Interviewer: The target is a DUF309 domain-containing protein from Alphaproteobacteria: MTQLPPPSDWRPPYAFLPGRTPAHEGAELAVIRATVDAVSSDRLTTTAAWTFGLDFLRDGYFWEAHEVLEAVWLALPPNSAERVLCQGLIQLANAGLKQVMQRDPAAARLRQIARDGIAEGVARGGLERLGLDPLDIEGFWQAVEHAK

The starting minibinder is: RRRREARRIARRARRRMEEILRENGGERSNAIDLIRFFFEALDSGDDLEFVFERYARRFGEQARKSRDERDRRIFRRAYEIVAEGLEEIRALRR

This is the structural model for those sequences.
Amino acid sequence: MTQLPPPSDWRPPYAFLPGRTPAHEGAELAVIRATVDAVSSDRLTTTAAWTFGLDFLRDGYFWEAHEVLEAVWLALPPNSAERVLCQGLIQLANAGLKQVMQRDPAAARLRQIARDGIAEGVARGGLERLGLDPLDIEGFWQAVEHAK
Amino acid sequence: RRRREARRIARRARRRMEEILRENGGERSNAIDLIRFFFEALDSGDDLEFVFERYARRFGEQARKSRDERDRRIFRRAYEIVAEGLEEIRALRR
Repeated sequence: MTQLPPPSDWRPPYAFLPGRTPAHEGAELAVIRATVDAVSSDRLTTTAAWTFGLDFLRDGYFWEAHEVLEAVWLALPPNSAERVLCQGLIQLANAGLKQVMQRDPAAARLRQIARDGIAEGVARGGLERLGLDPLDIEGFWQAVEHAK
Repeated sequence: RRRREARRIARRARRRMEEILRENGGERSNAIDLIRFFFEALDSGDDLEFVFERYARRFGEQARKSRDERDRRIFRRAYEIVAEGLEEIRALRR
């Protein structure tokens, strides 16, 4: 029997910045990631990993978004539209992390990688497959572009 | 300096991973895709000990969990490369 994920409004006590903040001590992210193991690949959007991953991205927890979205990404079919779009969102989270760490060349490179990956995933129908709409994508970009 | 030596360790790990990519003829798989994420992490400017620790965990997890025999072999080999590099990077602190 697996531990239950935290309530949907839970957040880490701070956004982790590698080399600048302490590592998180709790098990919450591991429990969130593990929720992908209980479902088939066509139900991954019902998992806490997916829901928290999108919310972390919206709220500026970029390292944490990468952690939990990676679990979803690994469970998605290779070469699928949803896998490509999810990868783009992970790269957007990575860009946000570098932006808040003031690593501007890396942030710019990662934003371009994310833009290209998101555009491909959307063009292949990934929004519908992941239950997203274009306003969600706009919101993720705004969260990264305004991050400090 | 330790940063220069850590970069040398990282370049060697990358070369060994590039051999894996060449041996697999450009095929897409979970293992190959995770190796490409590792390359992006090496290029990000993040602390190399942190990068190696993260990817040792991920490659090791997937070597145990993957149901595809080919992927398991690639994940295990990638794990060995990164775990060896991580030990070397940690040794620089002494």

Designer: Every structure and binding effect discussed here is computed, not measured.

Interviewer: How does S to D at position 44 of the binder alter the interaction?

Designer: The predicted interaction is enhanced. In helix 2, serine only grazes the target, whereas aspartate forms a salt bridge with target K98 and a backbone hydrogen bond to R103. Negative charge probably suits this basic patch, although binder R28 and G45 lose hydrogen bonds. This becomes the running best.

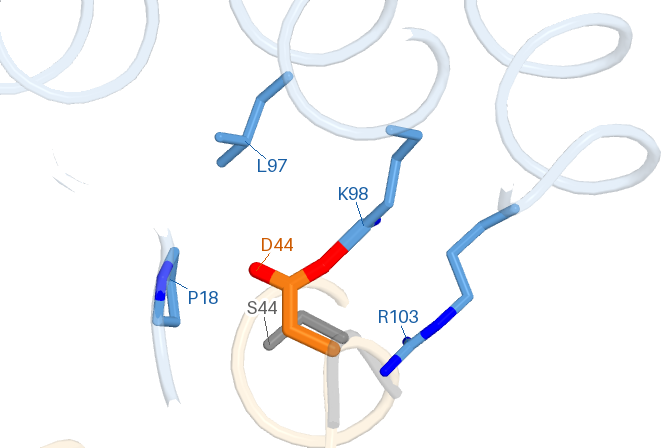
S to D at position 44 near target P18, L97, K98 and R103, with the old binder overlaid on the new pose (old side chain gray, new orange, target blue). In every panel, a dashed line is a polar contact in that particular model; the text counts only contacts that most of the models share.

Interviewer: How would S to Q at position 29 change engagement?

Designer: Modelled engagement is about unchanged. The loop serine brushes target R83, and glutamine finds no lasting partner, so serine stays.

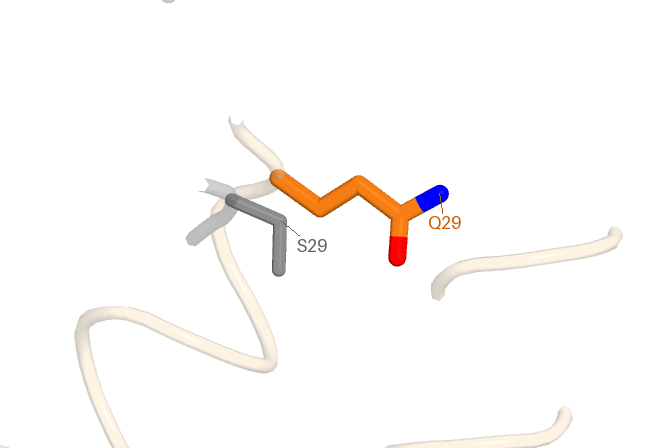
S to Q at position 29, with no target residue close enough to draw.

Interviewer: What do E to H at position 40, D to L at 46 and E to M at 61 do to affinity?

Designer: They reduce predicted affinity and are dropped. Position 40 shifts its hydrogen bond from target Q91 to N94. Leucine trades a salt bridge with target R103 for packing against F16 and P18, and methionine makes no steady contact. Removing three acids may hurt, but their effects are not separable.

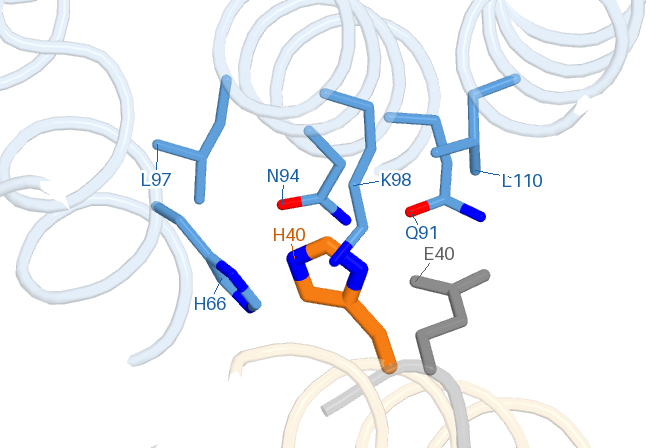
E to H at position 40, near target Q91, N94 and K98.

Interviewer: Does the variant with R to Y at position 54 bind less well than the running best?

Designer: No, it is predicted to bind better, and is kept. This helix 3 position gives up a salt bridge with target E67, but tyrosine rests against W63, E67 and E70 and hydrogen-bonds to E70. A ring with a polar tip seems to suit that aromatic and acidic surface.

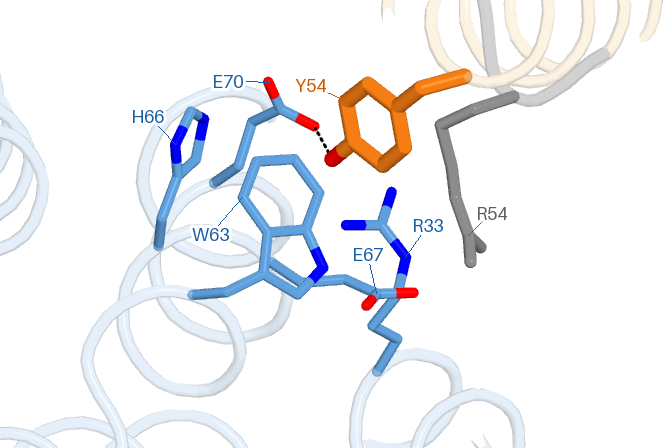
R to Y at position 54, near target W63, E67 and E70.

Interviewer: How do D to K at position 33, F to V at 37 and R to T at 58 alter the interaction?

Designer: The computed interaction is greatly diminished, with no reliable placement of the binder, so the running best stands. Binder D33 had paired with target R83, binder R58 with target E67 and E70, and binder F37 had covered target W73, Q87, I90 and Q91. Disrupted charge pairs and lost bulk could both contribute.

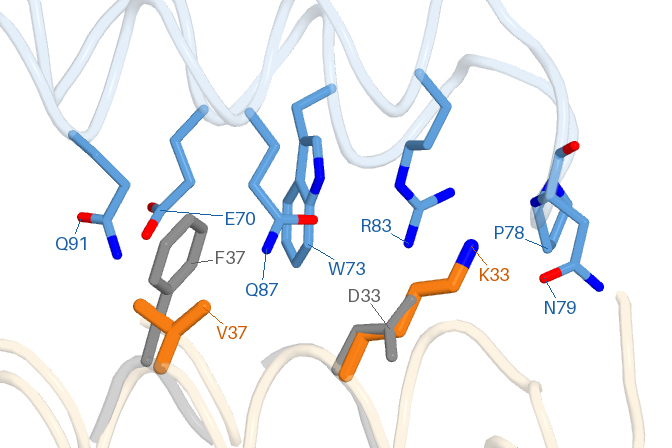
F to V at position 37 and D to K at 33, overlaid on the earlier pose near target W73, R83 and Q87.

Interviewer: How would D to Q at position 46 change engagement?

Designer: It sharply weakens predicted engagement and is discarded. The loop glutamine still touches target K98, but the salt bridge passes to binder D44, and binder Y54 loses some packing. The charge at 46 appears to matter.

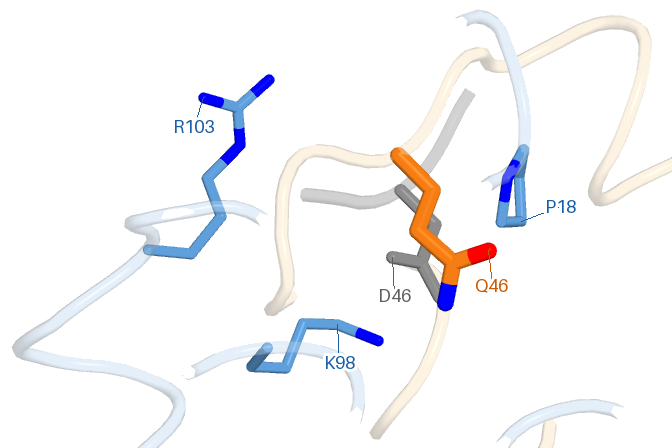
D to Q at position 46, near target P18, K98 and R103.

Interviewer: What do D to E at position 33 and D to F at 44 do to affinity?

Designer: They raise predicted affinity, and both carry forward. Position 33 stays against target W73 but loses its salt bridge to R83. Phenylalanine gives up a bridge to target R109 and lies across K98, A106, R109 and L110, with backbone hydrogen bonds to K98 and R103. The long carbon stems of lysine and arginine can accommodate a ring, though neither swap is isolated here.

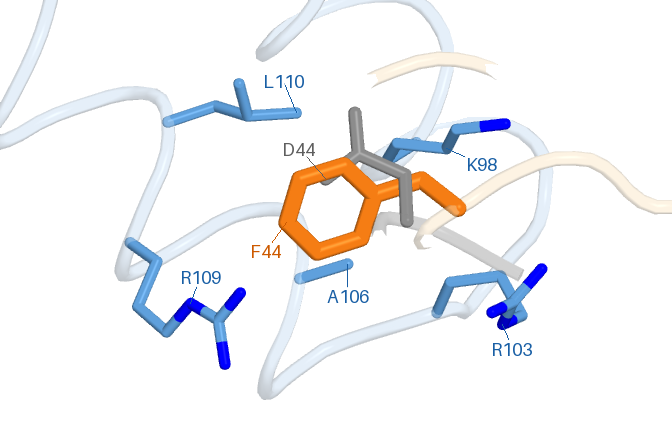
D to F at position 44, near target K98, A106, R109 and L110.

Interviewer: With R to N at position 28 and R to E at 64, does the variant bind less well?

Designer: No, it is expected to bind about as well. Asparagine removes a positive charge near target R124, while position 64 has no lasting contact either way. Neither swap is kept.

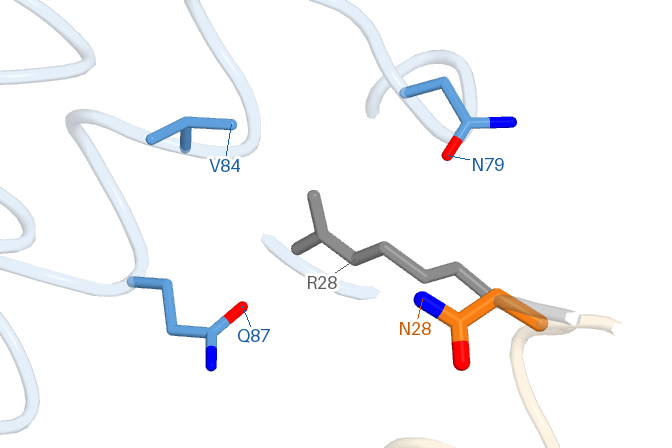
R to N at position 28, near target N79, V84 and Q87.

Interviewer: How do F to D at position 44 and F to W at 50 alter the interaction?

Designer: The modelled interaction is greatly diminished, so both are dropped. Aspartate exchanges some packing for salt bridges with target K98 and R109. Tryptophan retains target F16, P18 and W63 and adds A23. These contacts do not readily explain so large a loss.

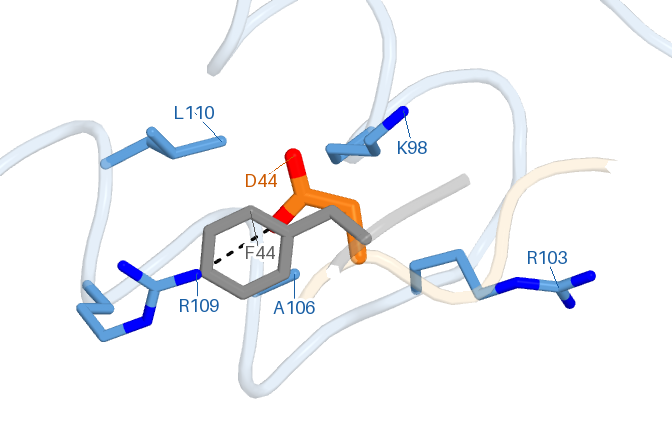
F to D at position 44, near target K98, A106 and R109.

Interviewer: How would D to E at position 46 and F to G at 50 change engagement?

Designer: Predicted engagement is far weaker, and the running best stays. Glutamate keeps a salt bridge with target R103 and adds one with R20. Glycine is the likelier cause, since it abandons target F16, P18 and W63 and may loosen helix 3.

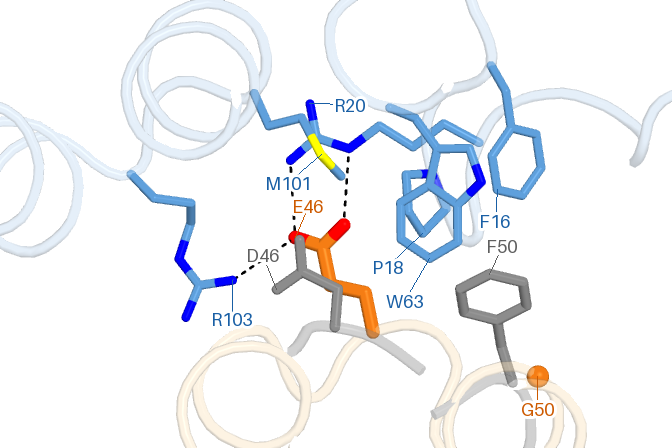
D to E at position 46 and F to G at 50, near target F16, P18, R20, W63 and R103.

Interviewer: What does F to D at position 44 alone do to affinity?

Designer: It reduces computed affinity, so phenylalanine stays. Aspartate forms a salt bridge with target R109 but no longer reaches A106 or L110. In this background, the ring's broader packing seems worth more than the charge.

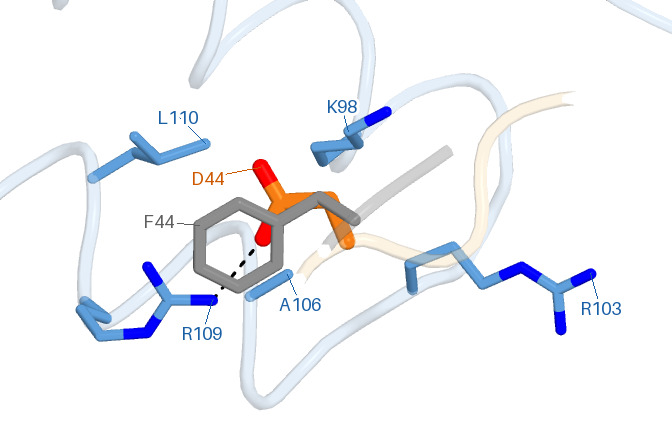
F to D at position 44, near target K98, R109 and L110.

Interviewer: Does combining F to E at position 44, Y to N at 54 and R to E at 58 make it bind less well?

Designer: Yes, far less well in the prediction, which finds no convincing bound arrangement. Two packed rings disappear, and position 58 turns negative where it had paired with target E67. Any of these could be responsible, and none is kept.

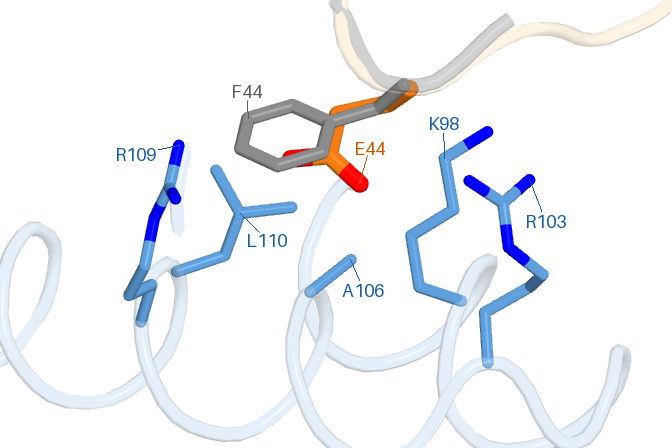
F to E at position 44, overlaid on the earlier pose near target K98, R103 and R109.

Interviewer: How do F to W at position 37, F to Q at 50 and R to M at 58 alter the interaction?

Designer: The predicted interaction is greatly diminished, and the variant is set aside. Tryptophan touches more of the target, and glutamine keeps the old neighbours, but puts a polar amide against nonpolar rings. That mismatch may be costly, as may methionine's loss of the salt bridge to target E67.

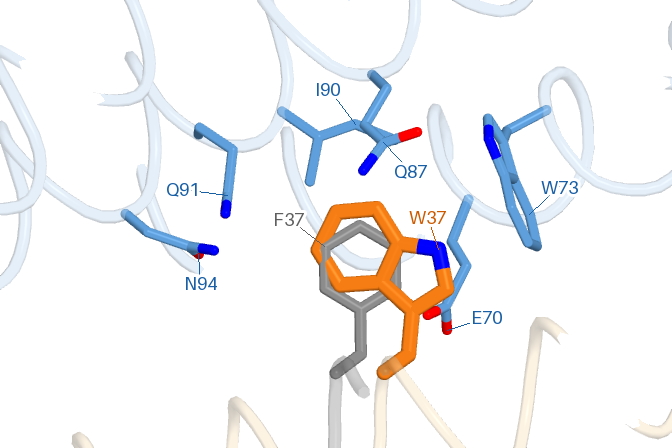
F to W at position 37, near target W73, Q87, I90 and Q91.

Interviewer: How would L to E at position 34, E to A at 40 and K to E at 65 change engagement?

Designer: They weaken modelled engagement severely, leaving the binder's placement uncertain, and are dropped. Leucine had rested against target E70 and W73, and lysine had paired with target D37, so both new acids may be repelled. Alanine cannot supply the side-chain hydrogen bonds to target Q91 and N94.

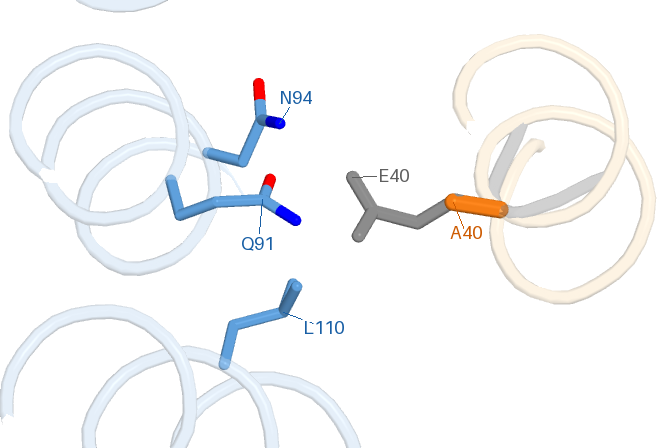
E to A at position 40, overlaid on the earlier pose near target Q91, N94 and L110.

Interviewer: What does E to N at position 33 do to affinity?

Designer: It greatly reduces predicted affinity, and no trustworthy complex emerges. Glutamate, which stays, lies against target W73. Both aspartate and glutamate are tolerated here, so losing the charge near target R83 may be the problem, although the running best shows no salt bridge there.

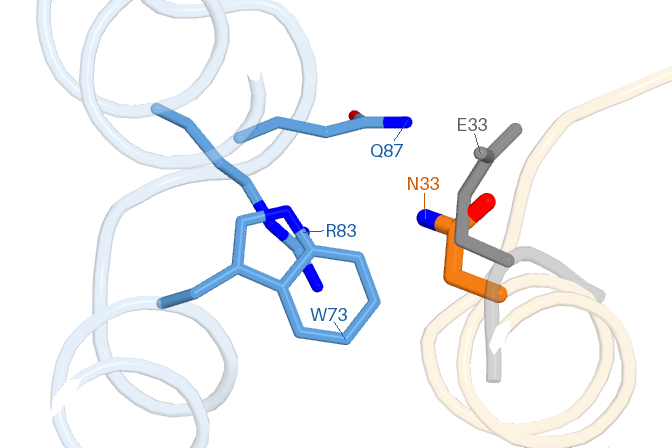
E to N at position 33, near target W73, R83 and Q87.

Interviewer: With D to M at position 43 and F to H at 50, does the variant bind less well?

Designer: Yes, it is expected to bind far less well, and is discarded. Methionine gains packing against target R109, but histidine holds only F16, losing P18 and W63. The smaller, more polar ring is a plausible cause.

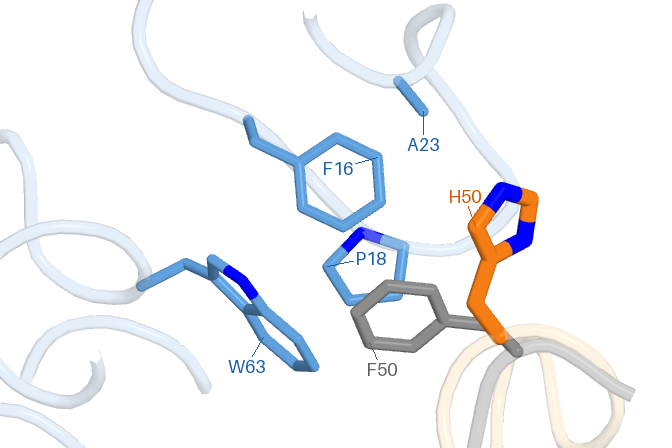
F to H at position 50, near target F16, P18, A23 and W63.

Interviewer: How does D to N at position 47 alter the interaction?

Designer: The computed interaction is diminished, so aspartate stays. The loop asparagine keeps target G19 and adds P18, while binder F50 loses P18 and binder E61 loses its bridge to target R33. The new contact may come at a neighbour's expense.

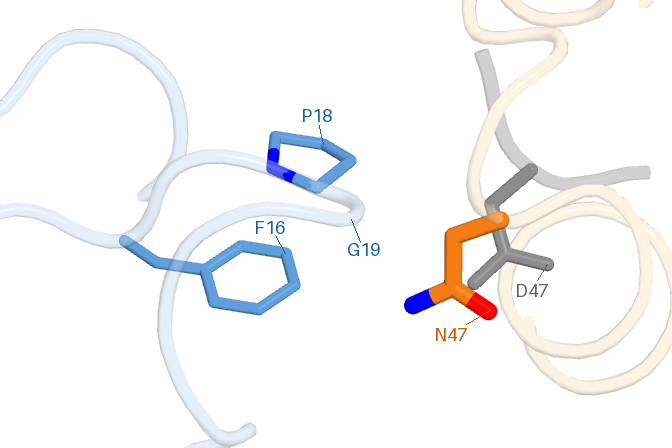
D to N at position 47, near target F16, P18 and G19.

Interviewer: How would E to P at position 27, E to Q at 40 and F to D at 44 change engagement?

Designer: They strengthen predicted engagement, and all are kept. Proline sits in a loop without steady target contact, and glutamine retains the hydrogen bond to target Q91. Aspartate pairs with target R109, and binder E33 gains a bridge to target R83. Since the swap at 44 hurt alone, one or both companions probably compensate, perhaps through a stiffer loop.

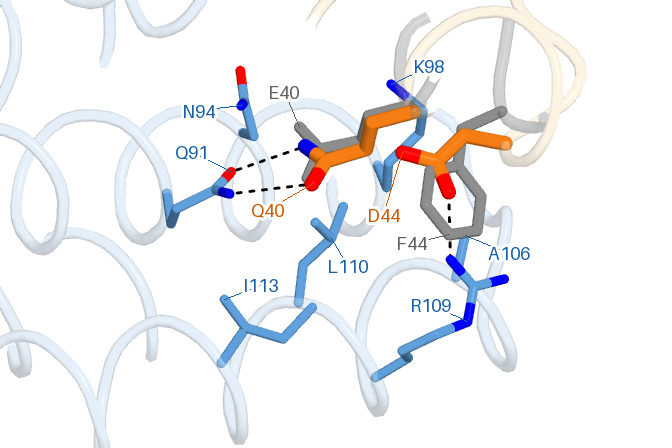
F to D at position 44 and E to Q at 40, near target Q91, N94, K98 and R109.

Interviewer: Which design is best overall?

Designer: That last variant, predicted to bind far better than the start: RRRREARRIARRARRRMEEILRENGGPRSNAIELIRFFFQALDDGDDLEFVFEYYARRFGEQARKSRDERDRRIFRRAYEIVAEGLEEIRALRR

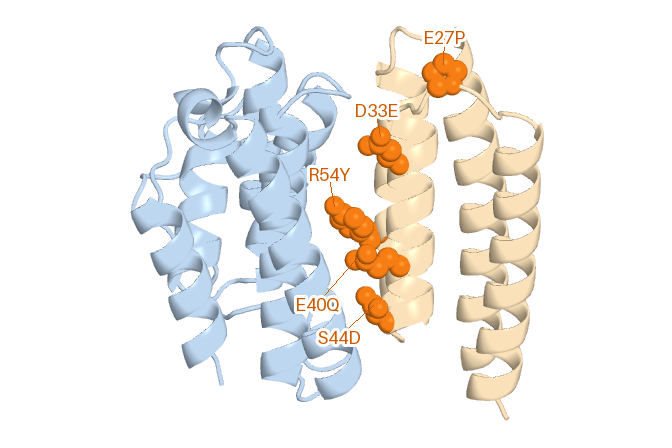
The final complex, with target pale blue, binder pale orange and side chains that differ from the start as orange spheres.

Interviewer: What does this target want from a binder?

Designer: The predictions favor a set of aromatic contacts: binder F37 against target W73 and I90, binder F50 against target F16, P18 and W63, and binder Y54 against target W63, E67 and E70.

Around these, they favor acids at binder positions 33 and 46, facing target R83 and the K98/R103 patch, and aspartate over asparagine at 47. Position 40 takes glutamate or glutamine to hydrogen-bond with target Q91. At 44, aspartate beats serine and phenylalanine beats aspartate as single swaps, although the best combination carries aspartate.

They argue against neutralizing the acids at 33, 46 and 47. Replacing binder F37, F50 or R58 also looks risky, though that evidence comes only from combined swaps.